# Editing a minibinder against a Planctomycetia DUF3127 protein

The binder covers a surface made of strands and loops on a DUF3127 domain-containing protein from Planctomycetia. Here, exposed aromatic side chains sit among arginines and other charged residues. All structures and outcomes below come from computation, with no laboratory measurement.

Target sequence: MSDSTVSGQVLLIEPVRSFGQSGFRKRLVVIQQARGKTTNYVPLDFVGDACSSVDDLREGDVIRVTYRLSGRRWQRDETAEVRYFLSVEALSFDFVEDARPPARPSGGSERRASRNAQTADSPF

Starting binder: YDYKGYIENDDNRYYAWMYREGDKTTILVYYKDRFFPDTVNGVTDDTFDEEVMEVIEEVDYLDRQ

Backbone model:
């Protein structure tokens, strides 16, 4: 099993849902990515203990999500059509460059570096 | 059981049945040598596959813990 990442801007955060007798929890977060003239939408399921980390997210945040693909093959009987189900499980995320949107106009990096340099470098 | 089905991958096969009692529906899943009953409302022929997948996701999550 390998770690994979996907980055995007948070578009949608759904409420947590609970399932089963164990209280298994899932929470959908959709991120969006600019793809030239189109937008790509990546639905991500935070499950179980990972659901609480979503409390730190807001729409508009730019994040890098470490994910796992879970694919399942299903058939109701030997003659029924086979269905394949795919879910993208979010394992963790990091904020990207102070959570700036990916499509923002340029011009902020020099100010960001200046903000970090002189006063922030004072060791004590 | 009113409905049944199975999943197959090379390592695992699971089976599912659905039984209705009034407004309540019980889904019984057999997966990884265990039975997992779950009671849900409003399961239909159109939603059965998705409901089974959620049970399987739960089992896989618990198995990883």
């Amino acid at each position: 099993m390998s770690d994979s990442t996907v980055s995007g801007q948070v578009l949608l955060i759904e409420p947590v849902r609970s399932f089963g007798q164990s209280g298994f929890r899932k929470r959908l977060v959709v991120i969006q990515q600019a793809r030239g003239k189109t937008t790509n939408y990546v639905p991500l399921d935070f499950v179980g203990d990972a659901c609480s980390s979503v409390d730190d997210l807001r729409e508009g945040d730019v994040i890098r999500v470490t994910y796992r693909l879970s694919g399942r093959r299903w058939q109701r009987d030997e003659t029924a059509e086979v269905r394949y189900f795919l879910s993208v499980e979010a394992l963790s995320f990091d904020f990207v460059e102070d959570a700036r949107p990916p499509a923002r106009p340029s011009g902020g990096s020099e100010r960001r570096a200046s903000r970090n340099a002189q006063t922030a470098d004072s060791p004590f | 059981y009113d409905y049944k089905g199975y999943i197959e991958n090379d390592d695992n096969r699971y089976y599912a049945w659905m039984y209705r009692e009034g407004d309540k529906t019980t889904i019984l899943v057999y997966y990884k040598d265990r039975f997992f009953p779950d009671t849900v409302n409003g399961v239909t022929d159109d939603t059965f596959d998705e409901e089974v997948m959620e049970v399987i996701e739960e089992v896989d999550y618990l198995d990883r813990q």

The binder's first strand lies alongside target Arg73 to Asp77, while its helix runs from target Trp74 past Phe24 to Arg68. Each trial edits the incumbent, the best design so far, and edits are carried forward only when they produce a new incumbent.

## Trial 1: Arg64 to Leu

Changing Arg64, near the end of the binder's helix, to Leu lowers predicted affinity. The arginine rests against target Arg68, despite their like charges, and forms a salt bridge with target Glu89. Leucine finds no lasting partner, and binder Tyr61 loses its hold on target Val47 and Asp49.

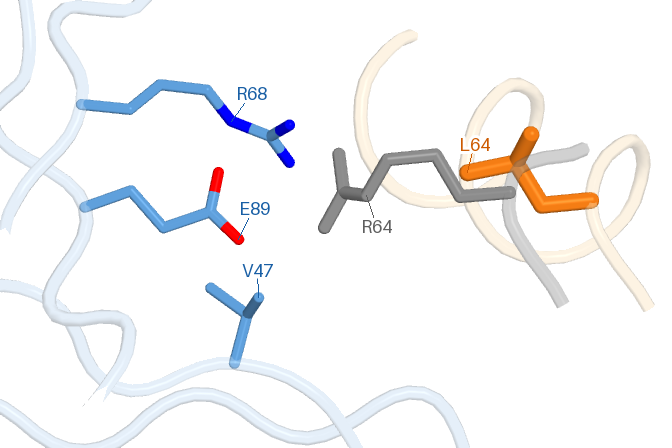
Arg64 to Leu near target Val47, Arg68 and Glu89, with the old side chain gray, the new one orange and target residues blue. Dashes in these pictures mark polar contacts in a single prediction; a bond that most other predictions lack is treated as absent in the text.

## Trial 2: Lys4 to Glu, Asp45 to Glu

With binder Lys4 and Asp45 both changed to Glu, predicted affinity is about the same. Strand position 4 only grazes the target either way. Helix position 45 keeps its backbone hydrogen bond to target Arg76 but loses the salt bridge, which suggests that this charge pair is dispensable.

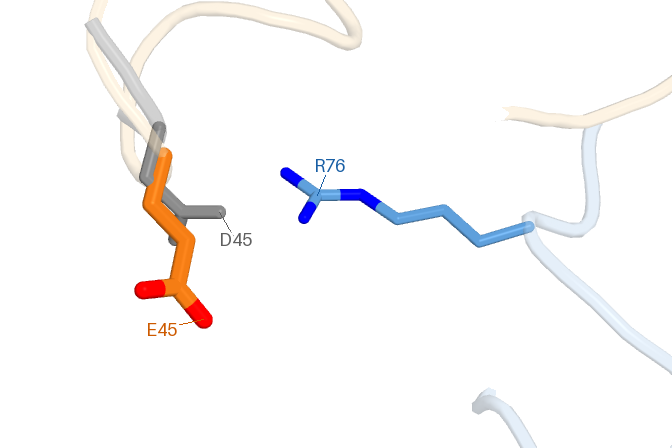
Binder Asp45 to Glu beside target Arg76.

## Trial 3: Tyr6 to Glu, Arg64 to Tyr

The predicted effect of changing binder Tyr6 to Glu and Arg64 to Tyr is negative, and the complex cannot be modelled reliably. In the incumbent, Tyr6 pairs its backbone with target Gln75, lies against Gln75 and Asp77, and hydrogen-bonds to Glu78. An acid might be repelled there, but Arg64's salt bridge is also removed, so either edit could be responsible.

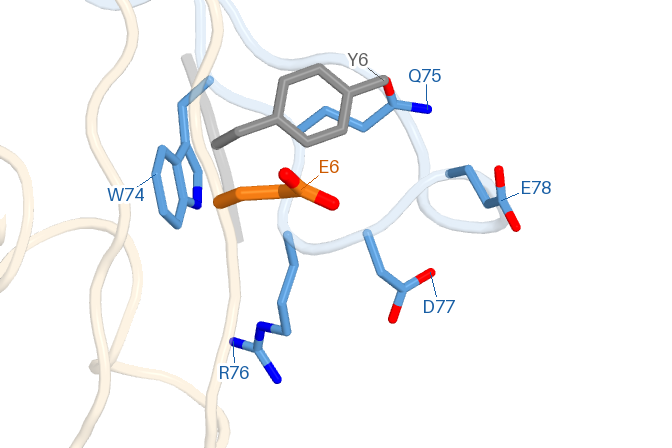
Tyr6 to Glu beside target Trp74 through Glu78.

## Trial 4: Arg64 to Ala

Binder Arg64 becomes Ala, and predicted affinity is lower. Like leucine, alanine makes no persistent contact, and binder Tyr61 again loosens. Failure with both a small and a larger nonpolar residue suggests that this position needs arginine's reach and charge to engage target Glu89.

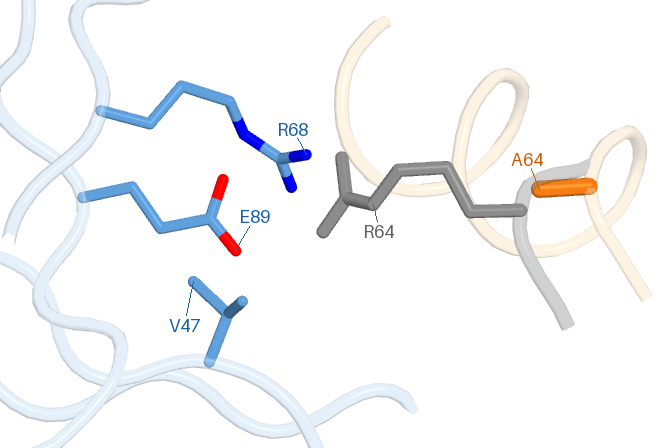
Arg64 to Ala near target Val47, Arg68 and Glu89.

## Trial 5: Glu8 to Lys, Ile56 to Gln

Changing binder Glu8 to Lys and Ile56 to Gln gives lower predicted affinity. Lysine replaces the strand's salt bridge to target Arg73 with a like charge that hardly reaches it. On the helix, glutamine gives up most of isoleucine's packing against target Arg72. Both losses are plausible causes.

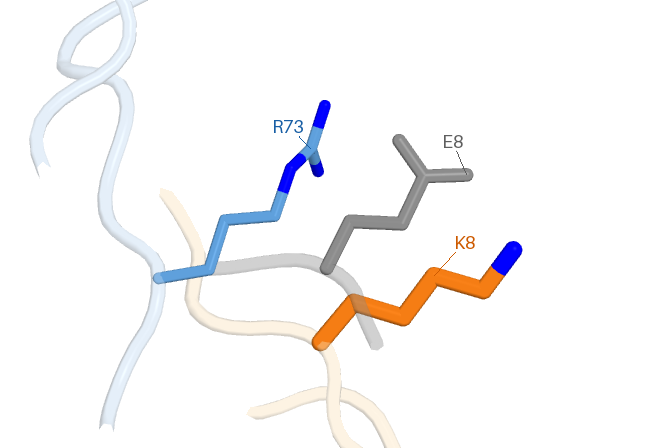
Glu8 to Lys beside target Arg73.

## Trial 6: Asp45 to Tyr

Tyr in place of binder Asp45 has a negative predicted effect. The ring finds no stable contact, and nearby binder Asp49 loses its links to target Trp74 and Arg76. Since glutamate was tolerated without a salt bridge, the likelier problem is that a bulky ring shifts the helix.

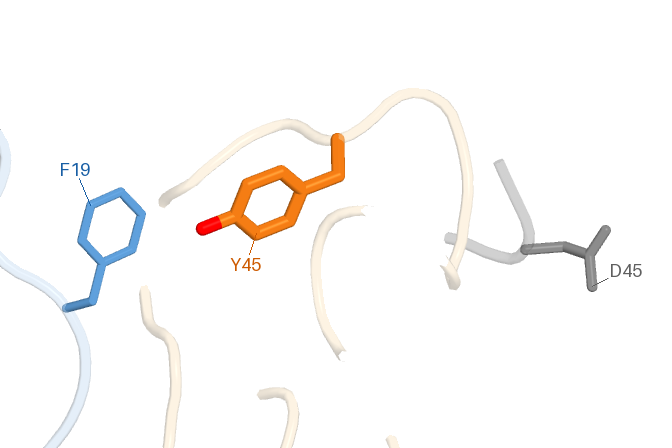
Binder Asp45 to Tyr with target Phe19, the old binder being laid onto the new pose.

## Trial 7: Glu54 to Gln, Leu62 to Glu

On the binder's helix, Glu54 becomes Gln and Leu62 becomes Glu, leaving predicted affinity essentially unchanged. Position 54 stays against target Phe19 and trades a salt bridge with Arg17 for a hydrogen bond to Lys26. Position 62 now hydrogen-bonds to target Ser22 instead of resting on it. The exchanges may simply balance.

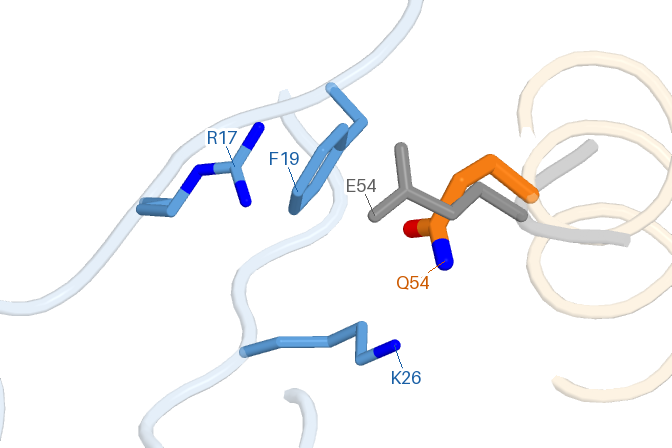
Glu54 to Gln among target Arg17, Phe19 and Lys26.

## Trial 8: Ile7 to Asp

Predicted affinity is lower when binder Ile7 becomes Asp. From the first strand, isoleucine presses against target Arg72 and Trp74, whereas aspartate only brushes Arg73. Despite the surrounding arginines, this spot seems to need nonpolar bulk more than negative charge.

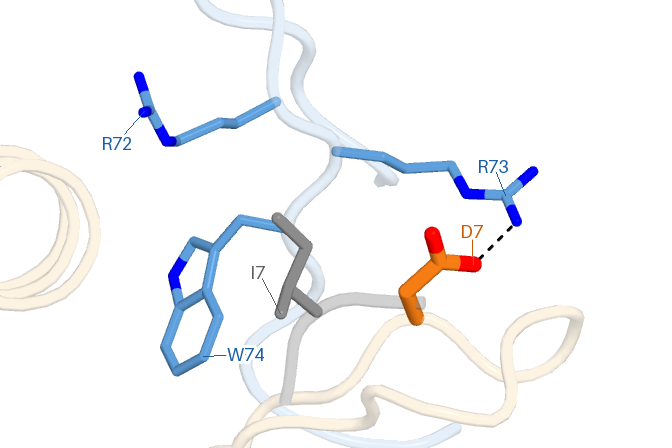
Ile7 to Asp near target Arg72, Arg73 and Trp74.

## Trial 9: Ala16 to Val

Changing Ala16, in the binder's second strand, to Val makes predicted affinity much higher. Alanine scarcely reaches target Trp74, but valine sits against the ring, probably filling a gap. The first strand settles too: binder Lys4 meets Trp74 and pairs its backbone with target Asp77, which binder Tyr3 now touches. Binder Asp45 loses its bonds to target Arg76, yet this design becomes the incumbent.

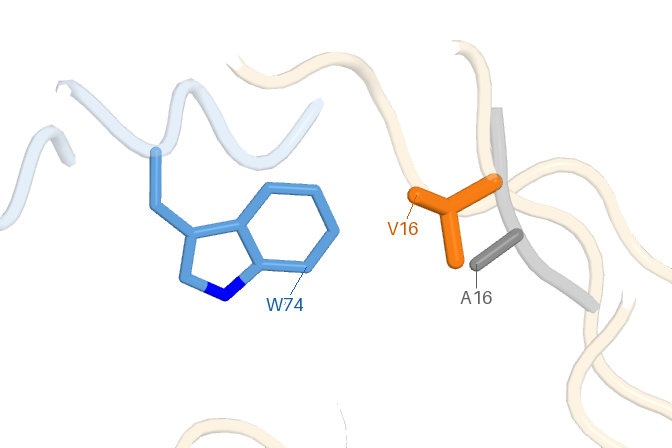
Ala16 to Val beside target Trp74.

## Trial 10: Gly5 to Leu, Asn9 to Asp

Binder Gly5 to Leu and Asn9 to Asp together have a strongly negative predicted effect. Leucine, like glycine, only skims the target. Aspartate loses asparagine's contact with target Arg72 and its hydrogen bond to the Gly71 backbone. Backbone pairing with target Gln75 and Asp77 also disappears. Crowding at position 5 or the missing hydrogen-bond donor at position 9 could unseat the strand.

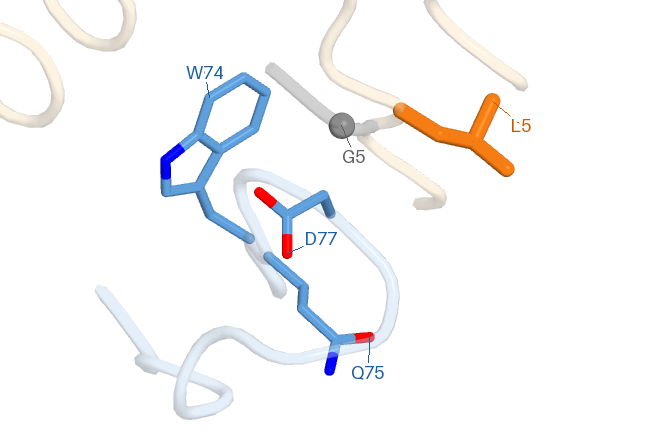
Gly5 to Leu near target Trp74, Gln75 and Asp77.

## Trial 11: Asp60 to Gln

Replacing binder Asp60 with Gln is neutral for predicted affinity. This helix position exchanges a salt bridge with target Arg68 for a hydrogen bond to Arg72, while binder Ile56 slips off Arg72. A neutral polar group apparently serves as well as an acid.

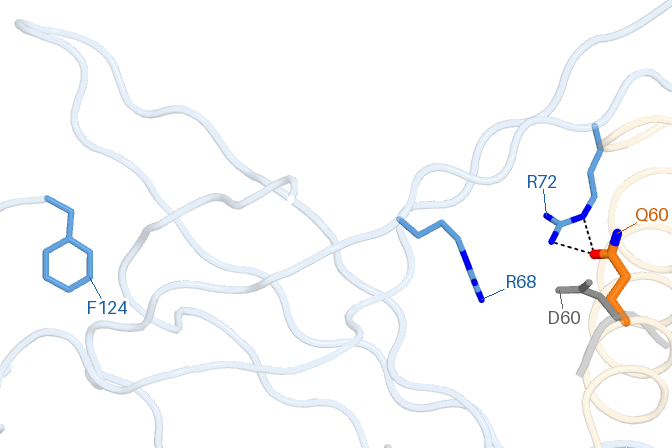
Asp60 to Gln with target Arg68, Arg72 and Phe124.

## Trial 12: Phe48 to Ser, Glu57 to Gln

Predicted affinity is far lower with binder Phe48 changed to Ser and Glu57 to Gln. Glutamine stays against target Phe24 and removes a like charge near target Asp45, but forfeits the salt bridge to Lys26. Phe48 has little direct contact to lose, yet binder Tyr3 and Lys4 pull away from the target. Its ring may support the binder's fold, though the two edits cannot be separated.

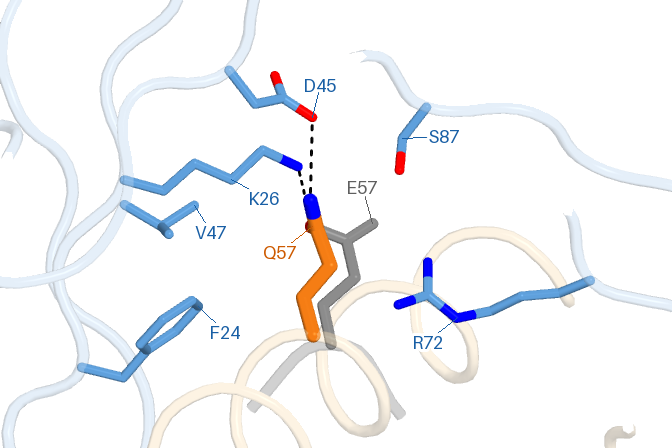
Glu57 to Gln among target Phe24, Lys26, Asp45, Val47, Arg72 and Ser87.

## Trial 13: Glu58 to Asp

Shortening binder Glu58 to Asp has a large negative predicted effect, and no trustworthy model of the complex emerges. Glutamate extends from the helix to hydrogen-bond with target Ser22 and lie against Phe24. Aspartate may be too short, and it suits helices less well, but the cause remains uncertain.

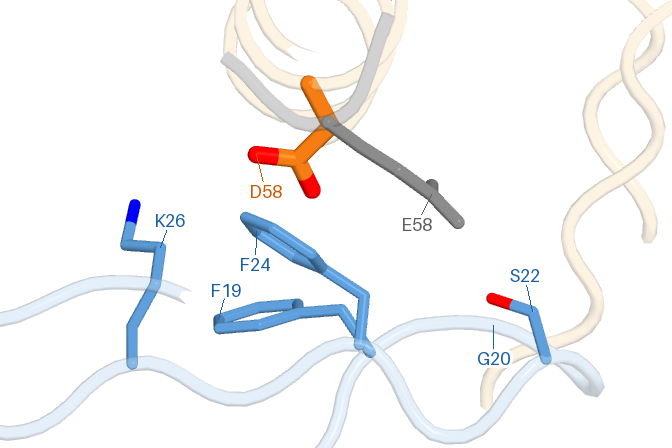
Glu58 to Asp near target Phe19, Gly20, Ser22, Phe24 and Lys26.

## Trial 14: Tyr3 to Phe, Glu54 to Leu

With binder Tyr3 changed to Phe and Glu54 to Leu, predicted affinity is higher. Position 3 still touches target Asp77, position 54 still meets target Phe19, and binder Tyr6 gains a hydrogen bond to target Gln75. Leucine is a natural partner for an aromatic ring, but the contacts change too little to credit either edit. Both enter the new incumbent.

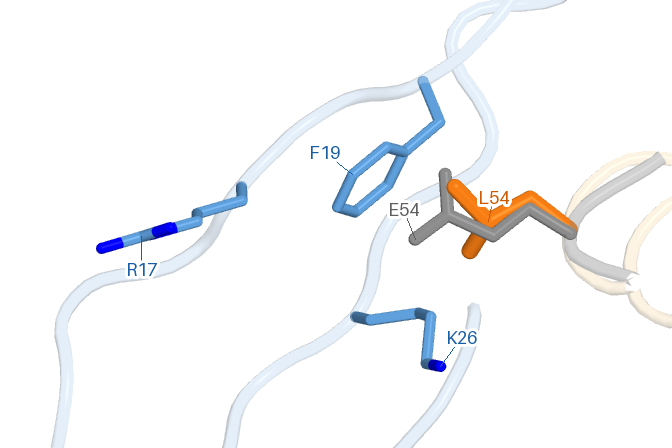
Glu54 to Leu among target Arg17, Phe19 and Lys26.

## Trial 15: Asp49 to Tyr

The predicted effect of binder Asp49 to Tyr is negative. Aspartate hydrogen-bonds to target Trp74 and forms salt bridges with Arg76 and Arg83. Tyrosine offers only packing, against Trp74, Arg83 and Phe85, and binder Val16 loses touch with Trp74. This site appears to favor a compact acid.

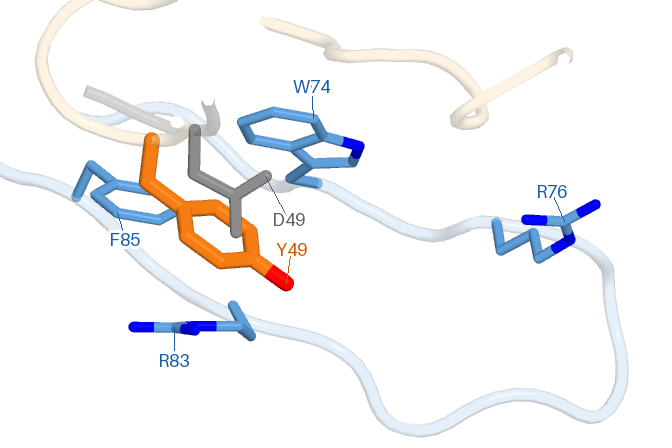
Binder Asp49 to Tyr among target Trp74, Arg76, Arg83 and Phe85.

## Trial 16: Glu57 to Asn, Glu58 to Gln

Changing binder Glu57 to Asn and Glu58 to Gln leaves predicted affinity lower. Asparagine abandons target Phe24 and Lys26 for hydrogen bonds to Arg72 and Ser87, while glutamine keeps most of glutamate's contacts. As in trial 12, the Lys26 salt bridge goes, making position 57 the likelier cause, though neither trial isolates it.

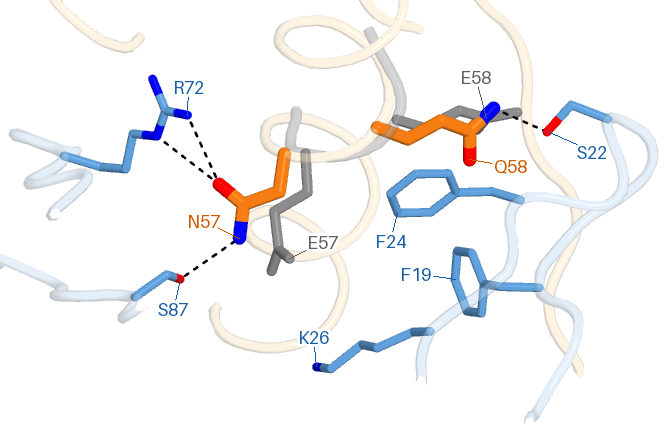
Glu57 to Asn and Glu58 to Gln near target Phe19, Ser22, Phe24, Lys26, Arg72 and Ser87.

## Trial 17: Leu54 to Tyr, Tyr61 to Leu

Binder Leu54 becomes Tyr and Tyr61 becomes Leu, and predicted affinity is much lower. Tyr54 keeps target Phe19 and adds Arg17. Leu61 touches target Phe24 and Val47 but loses Gly48 and, lacking a hydroxyl, the hydrogen bond to the target's Asp49 backbone. That loss may dominate, although binder Glu50 also parts from target Arg83.

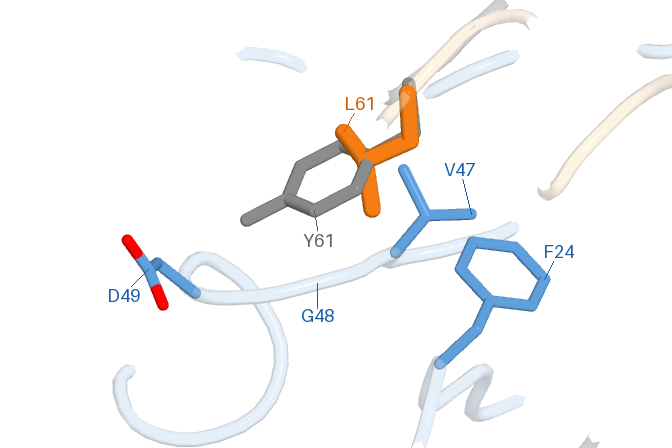
Tyr61 to Leu near target Phe24, Val47, Gly48 and Asp49.

## Trial 18: Glu58 to Tyr

Tyr in place of binder Glu58 has a positive predicted effect. The hydrogen bond to target Ser22 goes, but the ring lies against Ser22 and Phe24, and binder Asp38 now hydrogen-bonds to Ser22. Together with the aspartate result, this suggests that reach and packing matter more here than charge. The edit is kept.

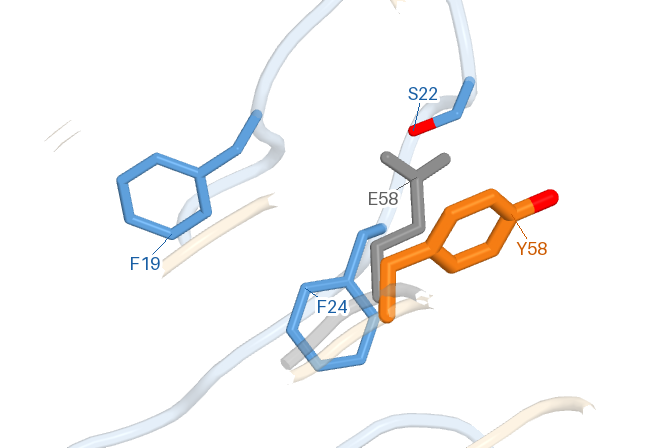
Glu58 to Tyr near target Phe19, Ser22 and Phe24.

## The resulting design

The best design carries Tyr3 to Phe, Ala16 to Val, Glu54 to Leu and Glu58 to Tyr. Its predicted affinity is far higher than that of the starting binder, and its interface is modelled with confidence.

Final binder: YDFKGYIENDDNRYYVWMYREGDKTTILVYYKDRFFPDTVNGVTDDTFDEEVMLVIEYVDYLDRQ

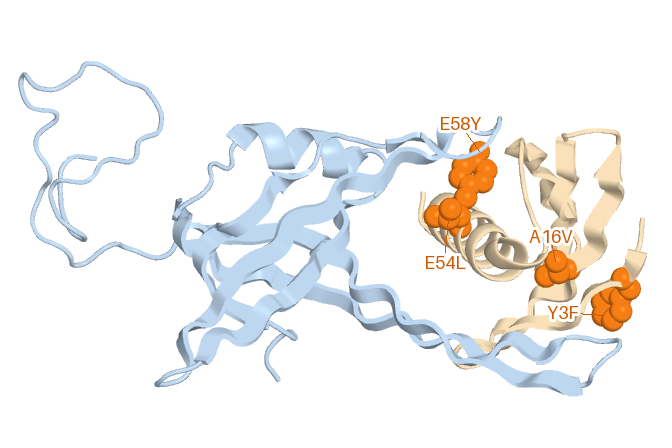
The final complex, with the target pale blue, the binder pale orange and the changed side chains as orange spheres.

## What this target wants from a binder

The predictions favor nonpolar side chains around target Trp74, especially binder Ile7 and Val16, beside a first strand that pairs its backbone with target Arg73, Gln75 and Asp77. Along the helix, they favor a compact acid at binder position 49 for target Arg76 and Arg83, an aromatic ring at 58 for target Phe24, and arginine at 64 for target Glu89.

Paired edits give weaker support for binder Leu54 against target Phe19, Glu57 opposite target Lys26, and Tyr61 reaching the target's Asp49 backbone. They also suggest keeping binder Gly5, Tyr6, Glu8, Asn9, Phe48 and Ile56. Binder position 60 tolerates a neutral polar residue.

The predictions argue against aspartate at binder positions 7 and 58, tyrosine at 45 and 49, and nonpolar replacements at 64. They reward closer packing on the target's aromatic rings, provided the strand pairing and key salt bridges survive.